# A nanobody against a fungal Pop8-like protein

The target was a ribonucleases P/MRP subunit Pop8-like domain-containing protein from Agaricomycetes. All structures were modelled, and the effects on binding were predicted from those models, not measured.

Target sequence: MQHPFRSDYHYILLSVSPPNVDALALRKKLQDALTQSFGLTSSSIFIDILWIADKGEQFVIRVNKEDGAKLLAAIVAWSDPPRFSLVKESPFLPSLLQEGA

Starting nanobody: QVQLVESGGGLVQTGGSLRLSCAASGRTSSISHVGWFRQAPGKEREFVSSIRWSDGSAFYANSVKGRFTISRDNAKNTVYLQMNSLKAEDTAVYYCAALTLPSGGHATGDIFDYWGQGTQVTVSS

Predicted starting complex, target first:
Amino acid sequence: MQHPFRSDYHYILLSVSPPNVDALALRKKLQDALTQSFGLTSSSIFIDILWIADKGEQFVIRVNKEDGAKLLAAIVAWSDPPRFSLVKESPFLPSLLQEGA
Amino acid sequence: QVQLVESGGGLVQTGGSLRLSCAASGRTSSISHVGWFRQAPGKEREFVSSIRWSDGSAFYANSVKGRFTISRDNAKNTVYLQMNSLKAEDTAVYYCAALTLPSGGHATGDIFDYWGQGTQVTVSS
């Protein structure tokens, strides 16, 4: 049986500097960025960390489809360390996880 | 094709310990990561722990860090989850899962391709 369709999600590969392997810390900082840009109403935005590179320089998140643009805007506006940058985004998770991508 | 069979579930008192096993068969040379997930009644399946097949590097959800230890036995294509200091909230069906790509990093969420049938863990006070 094939894996269920996941049309409600958006997957994002981010880089972070300085690197961090602590999923809770990464999620907290992304939420801090959202709060700075959009206020406390953004506290309901779901962020799930799915994969972290060995050195912590990149990681993959899952968000609701409608929240992707807000998160990316918040990252661009966020001026404090750690600094996040968009590497790749996709509605299809395997395209983010290919070797050498 | 990778097949996974979990075992070792059961009933245990709060504060107790239990060891789960996940035996992999089939094209096991393609496995890059093995993970454990759990699902309590009425809740979504949640990530517990993962291990990289090549070197045994482990990653843990914050809720189990310090209490659970994931390990592997290369000779037997088996992954273990040692669960110590068990709490009522650890009650769930535990699932083993395998991923074939990517070969690096730590799998921390629902990215796995192959799933076992699950084993029940019940923690009573």

Residues are numbered sequentially along each chain, without an antibody numbering scheme.

The starting design laid its CDR3 along the target strand I49–I52. Binder H106, T108 and G109 paired backbone to backbone with target I52 and L50, while binder P102 and I111 rested against target W51 and L97. In CDR2, binder R52 formed a salt bridge with target D54. Each trial was compared with the reference, the best design up to that point, beginning with this one.

## CDR3 along the target strand

Trial 1, P102Y/G109F, replaced the proline against target W51 and L97 and the glycine paired with target L50. The predicted effect was negative. The model could not place the variant reliably; either aromatic ring may have crowded the loop.

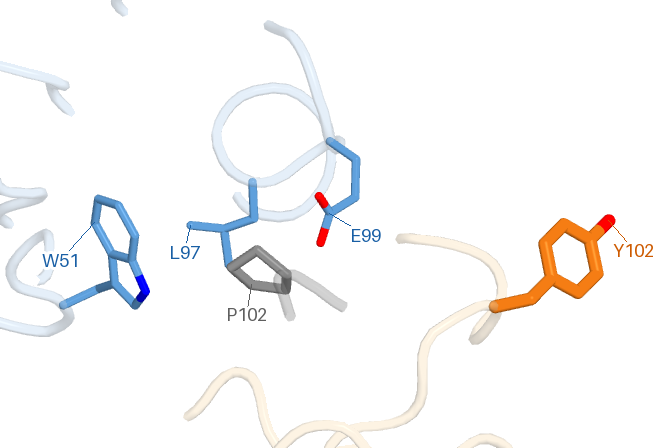
P102Y laid onto the earlier pose near target W51, L97 and E99, with the old side chain gray, the new one orange and target residues blue. The close-ups each come from a single predicted structure, whose polar contacts are dashed; a bond that most other predictions lack is treated as absent in the text.

Trial 2 made G105H, at a glycine whose backbone hydrogen-bonded to target D54. It came out behind in the prediction, with no dependable pose. The loop may need glycine's small size or backbone freedom here.

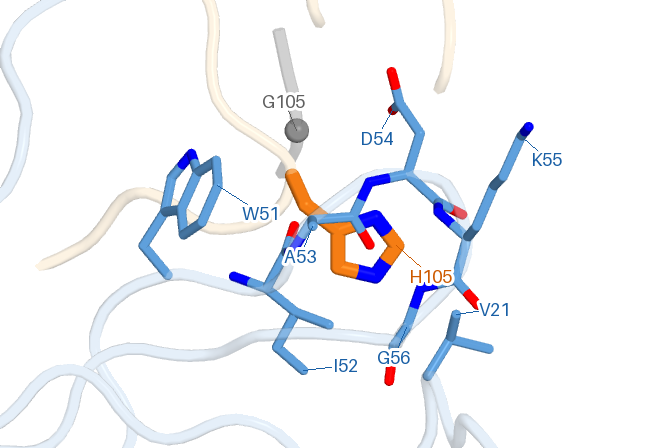
G105H laid onto the earlier pose near target W51, I52 and D54.

In trial 3, P102Y/D110Q, the proline against target W51 and L97 changed along with an aspartate that grazed target L50, R62 and L93. The variant was expected to be a weaker binder, and its placement was uncertain. P102Y was shared with trial 1 but was never tested alone.

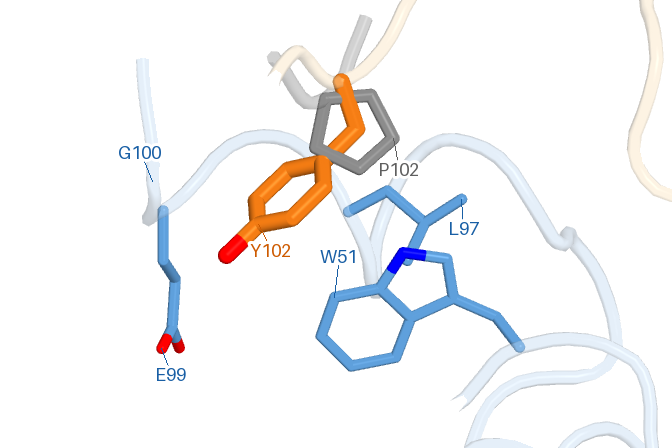
P102Y beside target W51, L97 and E99.

Trial 4, A107W/G109V, enlarged an alanine that brushed target L50 and W51 and the glycine paired with target L50. The pair was computed to be unfavorable. No reliable pose emerged, perhaps because the added bulk obstructed backbone pairing.

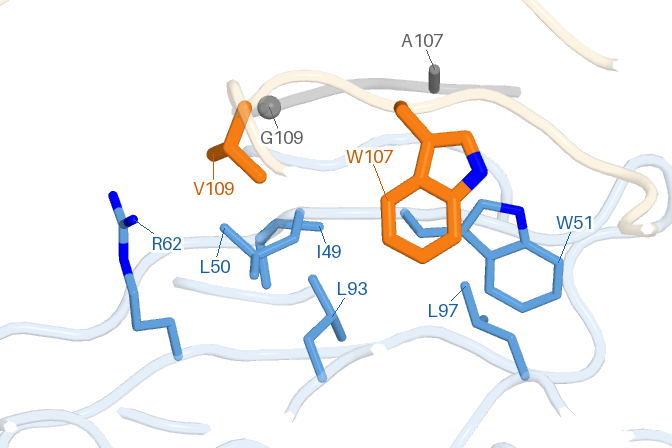
A107W/G109V beside target L50, W51 and R62.

## CDR2 and the middle of CDR3

Trial 5 made F59Y in CDR2, where the phenylalanine had only skimmed target A23. The predicted effect was strongly positive, and this design became the reference. The tyrosine hydrogen-bonded to the backbone of target V21 and A23 and leaned against target I52, although binder I111 lost its packing with target W51. The added hydroxyl probably anchored the ring by satisfying exposed backbone groups where a target loop meets a helix.

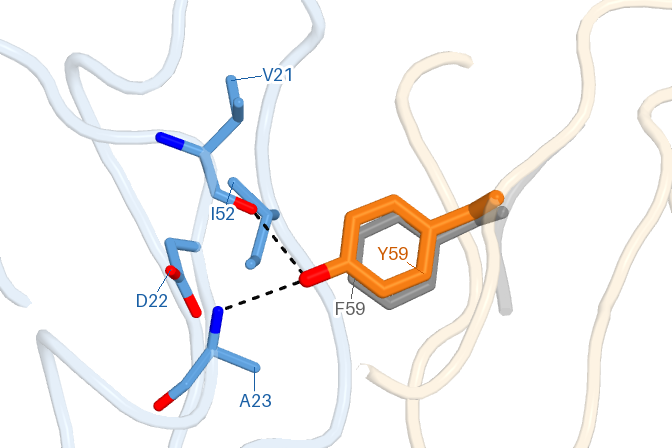
F59Y beside target V21, A23 and I52.

Trial 6, Y59F/H106Y, removed that hydroxyl from target V21 and A23 and replaced the histidine paired with target I52. It fell far behind in the prediction. Binder Y106 kept the backbone pairing and lay against target V21 and I52, but F59 held no consistent contact. Given trial 5, the missing hydroxyl was the likely cause.

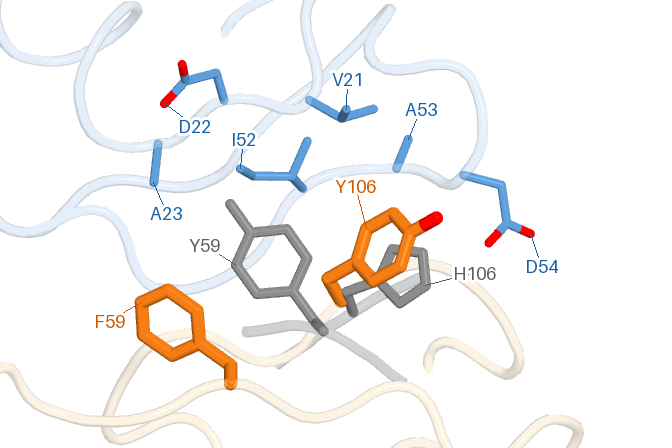
Y59F/H106Y near target V21, A23 and I52.

Trial 7, Y59I/T108S, changed the same tyrosine and a threonine that hydrogen-bonded to the backbone of target I49–W51 and touched I52. The variant was expected to be a much weaker binder and could not be positioned with confidence. Isoleucine cannot make the tyrosine's hydrogen bonds, and serine offers less nonpolar surface than threonine, so both may have contributed.

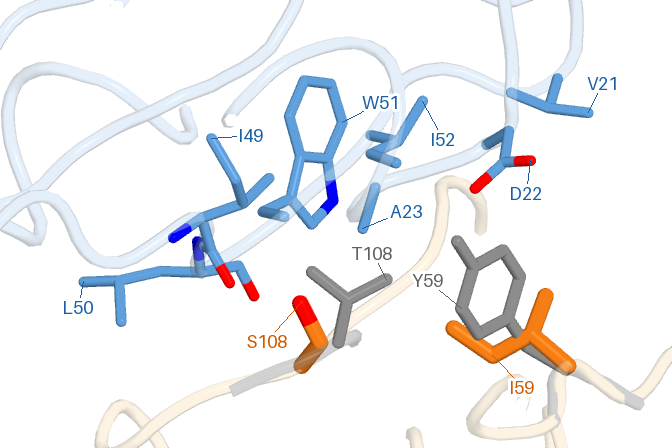
Y59I/T108S laid onto the earlier pose near target V21, A23 and I49–I52.

Trial 8 made T108V alone, at that threonine bonded to target I49–W51. This was expected to help, and it was carried into the reference. Valine gave up the side-chain hydrogen bonds, kept the backbone pairing with target L50 and nestled against I49, L50, W51 and I52. It has nearly threonine's shape, so the gain suggested that this spot suits a methyl better than a hydroxyl.

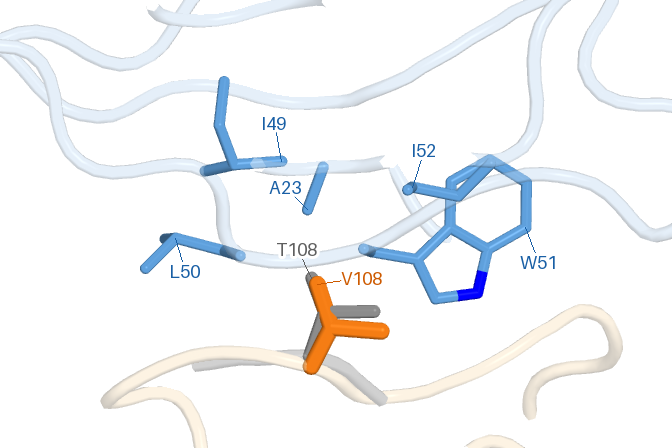
T108V beside target I49, L50, W51 and I52.

In trial 9, H106E replaced the histidine whose backbone paired with target I52. The replacement was computed to be highly unfavorable, leaving no trustworthy pose. A negative charge close to target D54 might have been repelled.

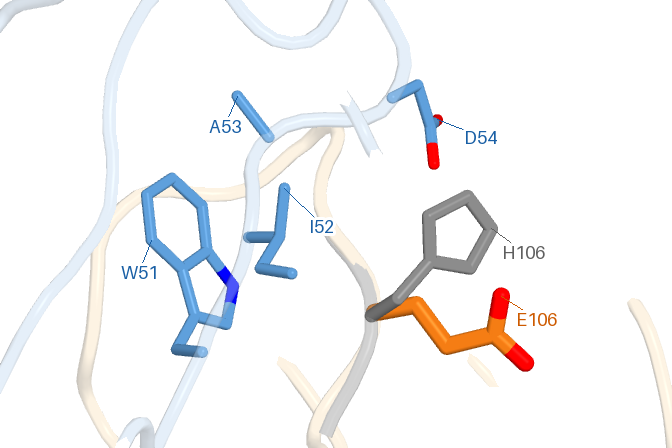
H106E near target I52, A53 and D54.

Trial 10, G105D/H106N, changed that histidine and the adjacent glycine, which by then only brushed target W51–D54. The predicted effect was strongly negative, and the binding mode was unresolved. Lost glycine flexibility, an acid near target D54 or removal of the histidine ring could each have mattered.

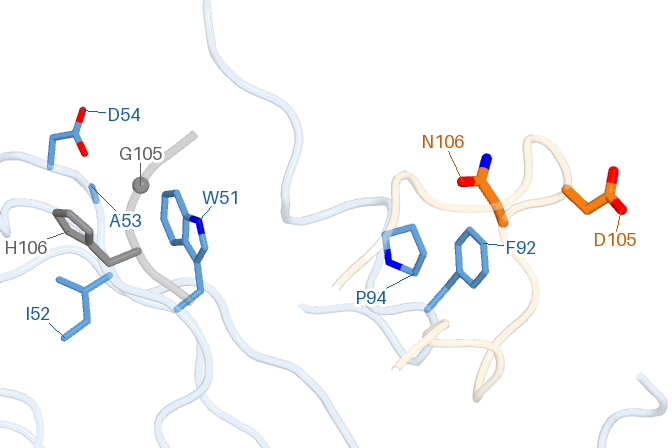
G105D/H106N laid onto the earlier pose near target W51–D54.

Trial 11, Y59N/S103M, replaced the tyrosine engaging target V21, A23 and I52 and a serine that now grazed target W51 and L97. The pair was expected to hurt. Binder M103 settled against W51 and L97, but N59 found no stable partner, probably being too short to reach as tyrosine did. The pose also shifted: binder G105 regained its hydrogen bond to target D54, and binder I111 took over from V108 against target W51.

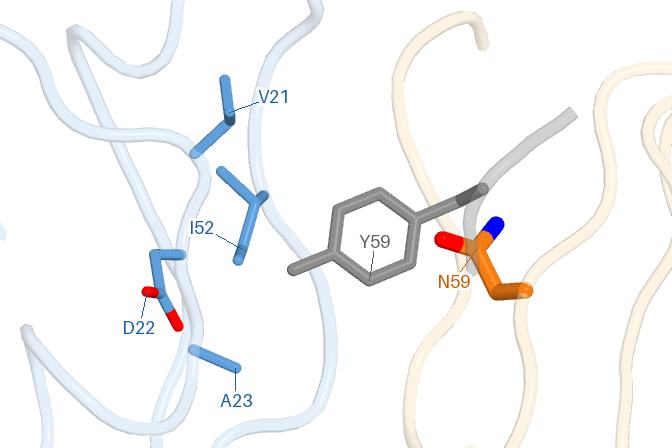
Y59N near target V21, A23 and I52.

## The flanks of CDR3

Trial 12 made D110L, at an aspartate that formed a salt bridge with target R62 in the reference. The prediction came out about level, so the aspartate stayed. Leucine only skimmed target L50 and R62, which suggested that the salt bridge contributed little overall.

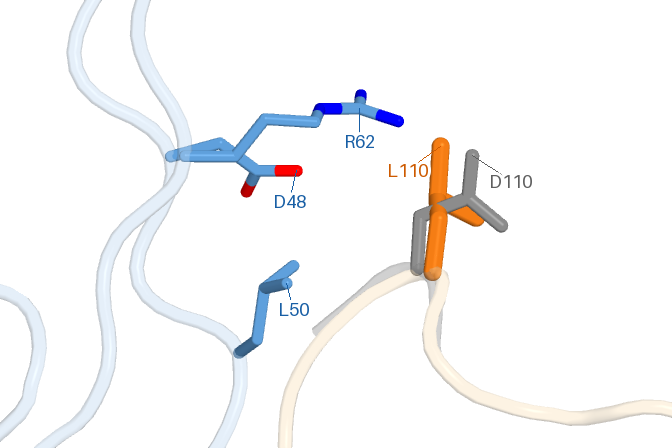
D110L near target L50 and R62.

Trial 13, S103A/I111L, replaced the serine grazing target W51 and L97 and the isoleucine resting on target L50, L93 and L97. It came out ahead in the prediction, and both replacements entered the reference. Binder A103 now sat against target L97, while L111 retained packing only with L50. Alanine may suit that nonpolar neighbor better than serine, but the contacts did not clearly explain the gain, and neither replacement was isolated.

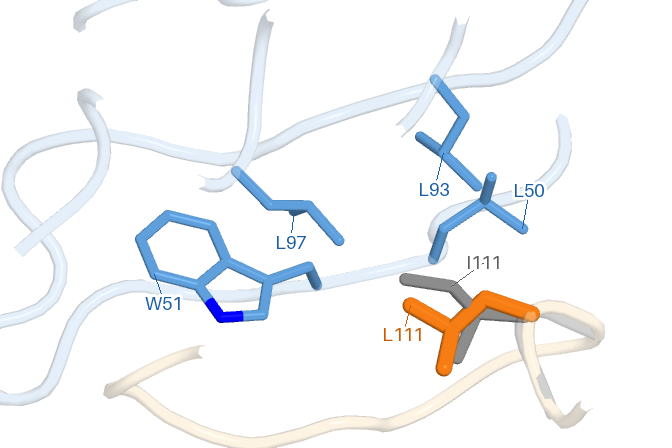
I111L near target L50, W51, L93 and L97.

## Around target V21, W51 and L97

Trial 14 made Y59D, at the tyrosine hydrogen-bonded to target V21 and A23 and touching I52. The variant was expected to be a far weaker binder, with no convincing pose. Aspartate lacks the ring, the reach and the hydroxyl donor, and it may also have been repelled by target D22.

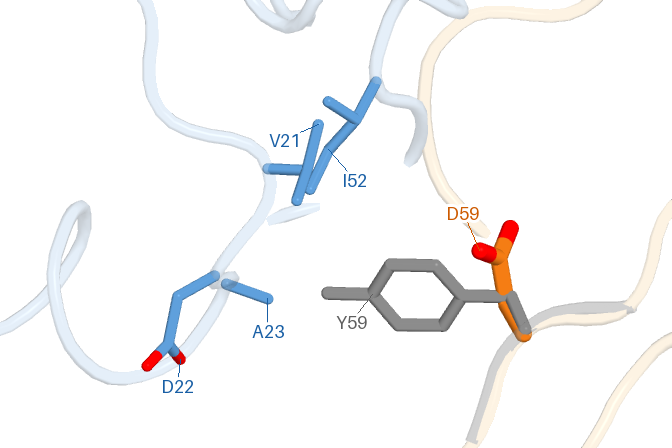
Y59D laid onto the earlier pose near target V21, D22, A23 and I52.

In trial 15, G104D replaced a glycine whose backbone hydrogen-bonded to target W51. The predicted effect was roughly neutral, and the reference was unchanged. Aspartate kept that bond, added hydrogen bonds to the backbone of target L97 and E99, and lay against Q98 and E99. Those gains may have been offset by the like charge of E99 and by binder Y59 losing its packing with target V21.

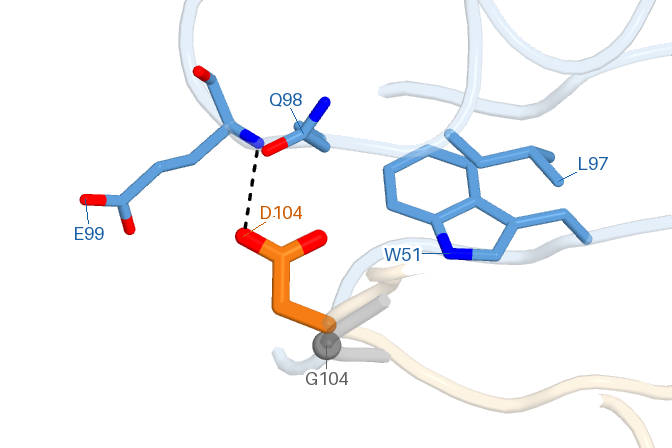
G104D beside target W51, L97, Q98 and E99.

Trial 16, L101A, shortened a leucine lying against target P94 and L97. It was computed to make little difference and was not kept. Alanine made no lasting contact, so the leucine's packing was probably peripheral.

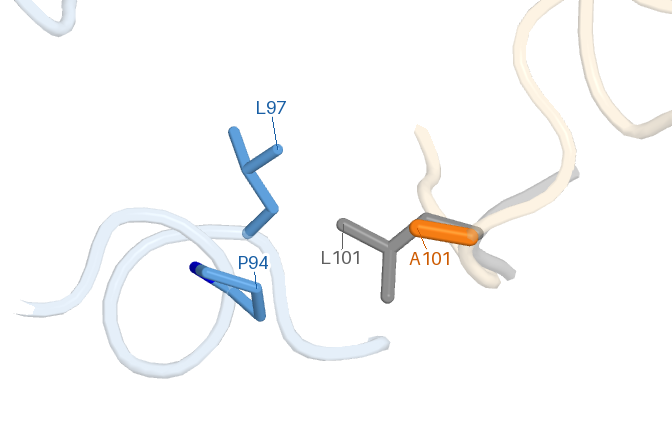
L101A near target P94 and L97.

Trial 17 made V108L, at the valine paired with target L50 and touching I49, L50 and I52. The replacement was expected to hurt. Leucine preserved the backbone pairing but traded contact with target I49 for W51. Valine's compact shape, branched next to the backbone, probably fitted better and favored an extended strand.

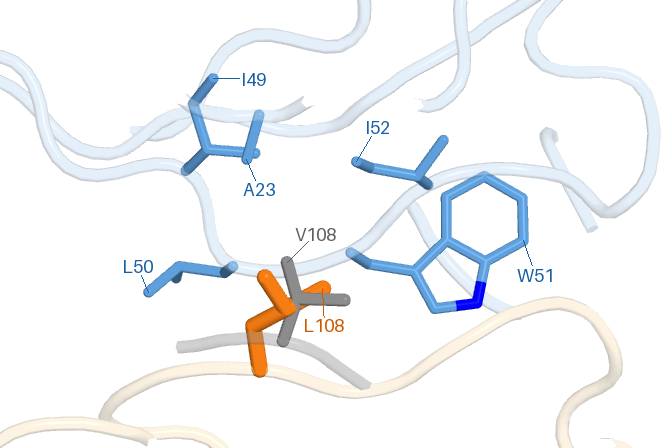
V108L beside target I49, L50, W51 and I52.

Trial 18, G104Y, returned to the glycine bonded to target W51. It came out behind in the prediction. The backbone bond survived, and the ring reached target G100 near the chain's end. The contacts offered no clear reason, although aspartate's tolerance here pointed to the ring's bulk more than the loss of glycine.

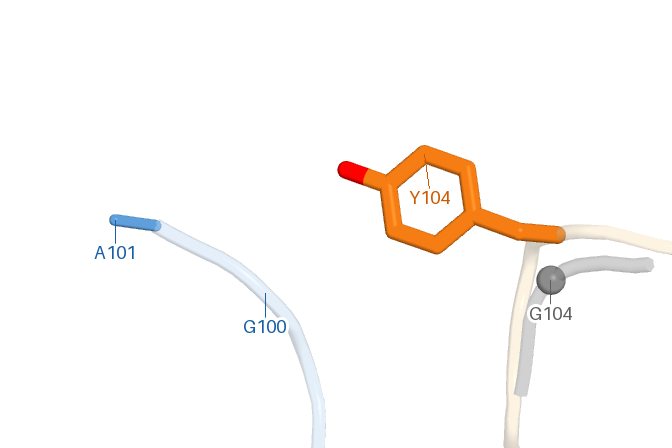
G104Y near target G100 and A101.

Trial 19, Y59F/V108T, restored the starting residues in place of the tyrosine bonded to target V21 and A23 and the valine against target I49, L50 and I52. The pair was computed to be very unfavorable. The variant had no reliable pose, consistent with undoing the separate gains of trials 5 and 8.

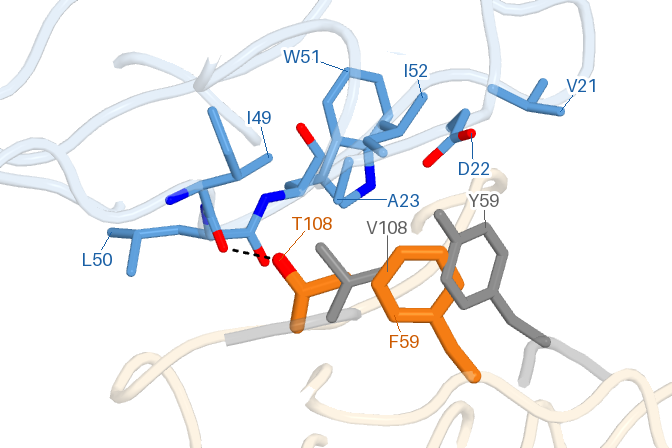
Y59F/V108T near target V21, A23 and I49–I52.

## The interface as a whole

The best design came from trial 13 and carried F59Y/S103A/T108V/I111L. It was expected to be a much stronger binder than the start, and its interface was modelled with confidence.

Final nanobody: QVQLVESGGGLVQTGGSLRLSCAASGRTSSISHVGWFRQAPGKEREFVSSIRWSDGSAYYANSVKGRFTISRDNAKNTVYLQMNSLKAEDTAVYYCAALTLPAGGHAVGDLFDYWGQGTQVTVSS

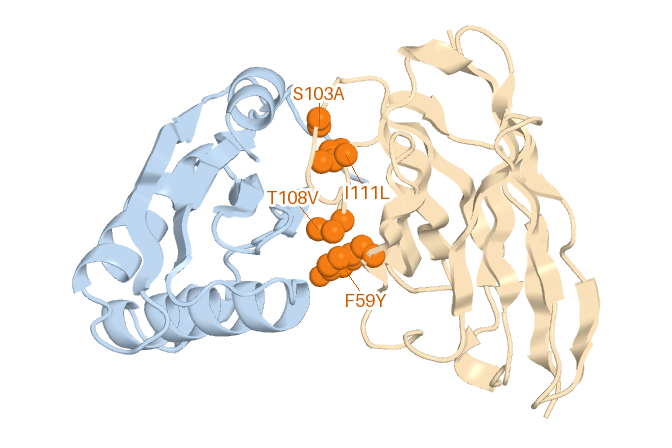
The final complex, with the target pale blue, the binder pale orange and the side chains that differ from the start as orange spheres.

The predictions favored a CDR3 whose backbone pairs with target L50 and I52 through binder positions 106, 108 and 109, supported by two side chains. Binder position 59 called for tyrosine, with its ring against target I52 and its hydroxyl reaching the backbone of V21 and A23. Position 108 did best with a compact, nonpolar valine, ahead of both threonine and leucine. Alanine at 103 and leucine at 111 were favored together, against target L97 and L50 respectively.

The binder's L101 packing and D110 salt bridge appeared dispensable, while the salt bridge from binder R52 to target D54 persisted but went untested. The predictions argued against replacing binder Y59, an aromatic ring at 104, histidine at 105 and glutamate at 106. Bulkier residues at 102, 107 and 109 also looked unpromising, though they were tried only in pairs.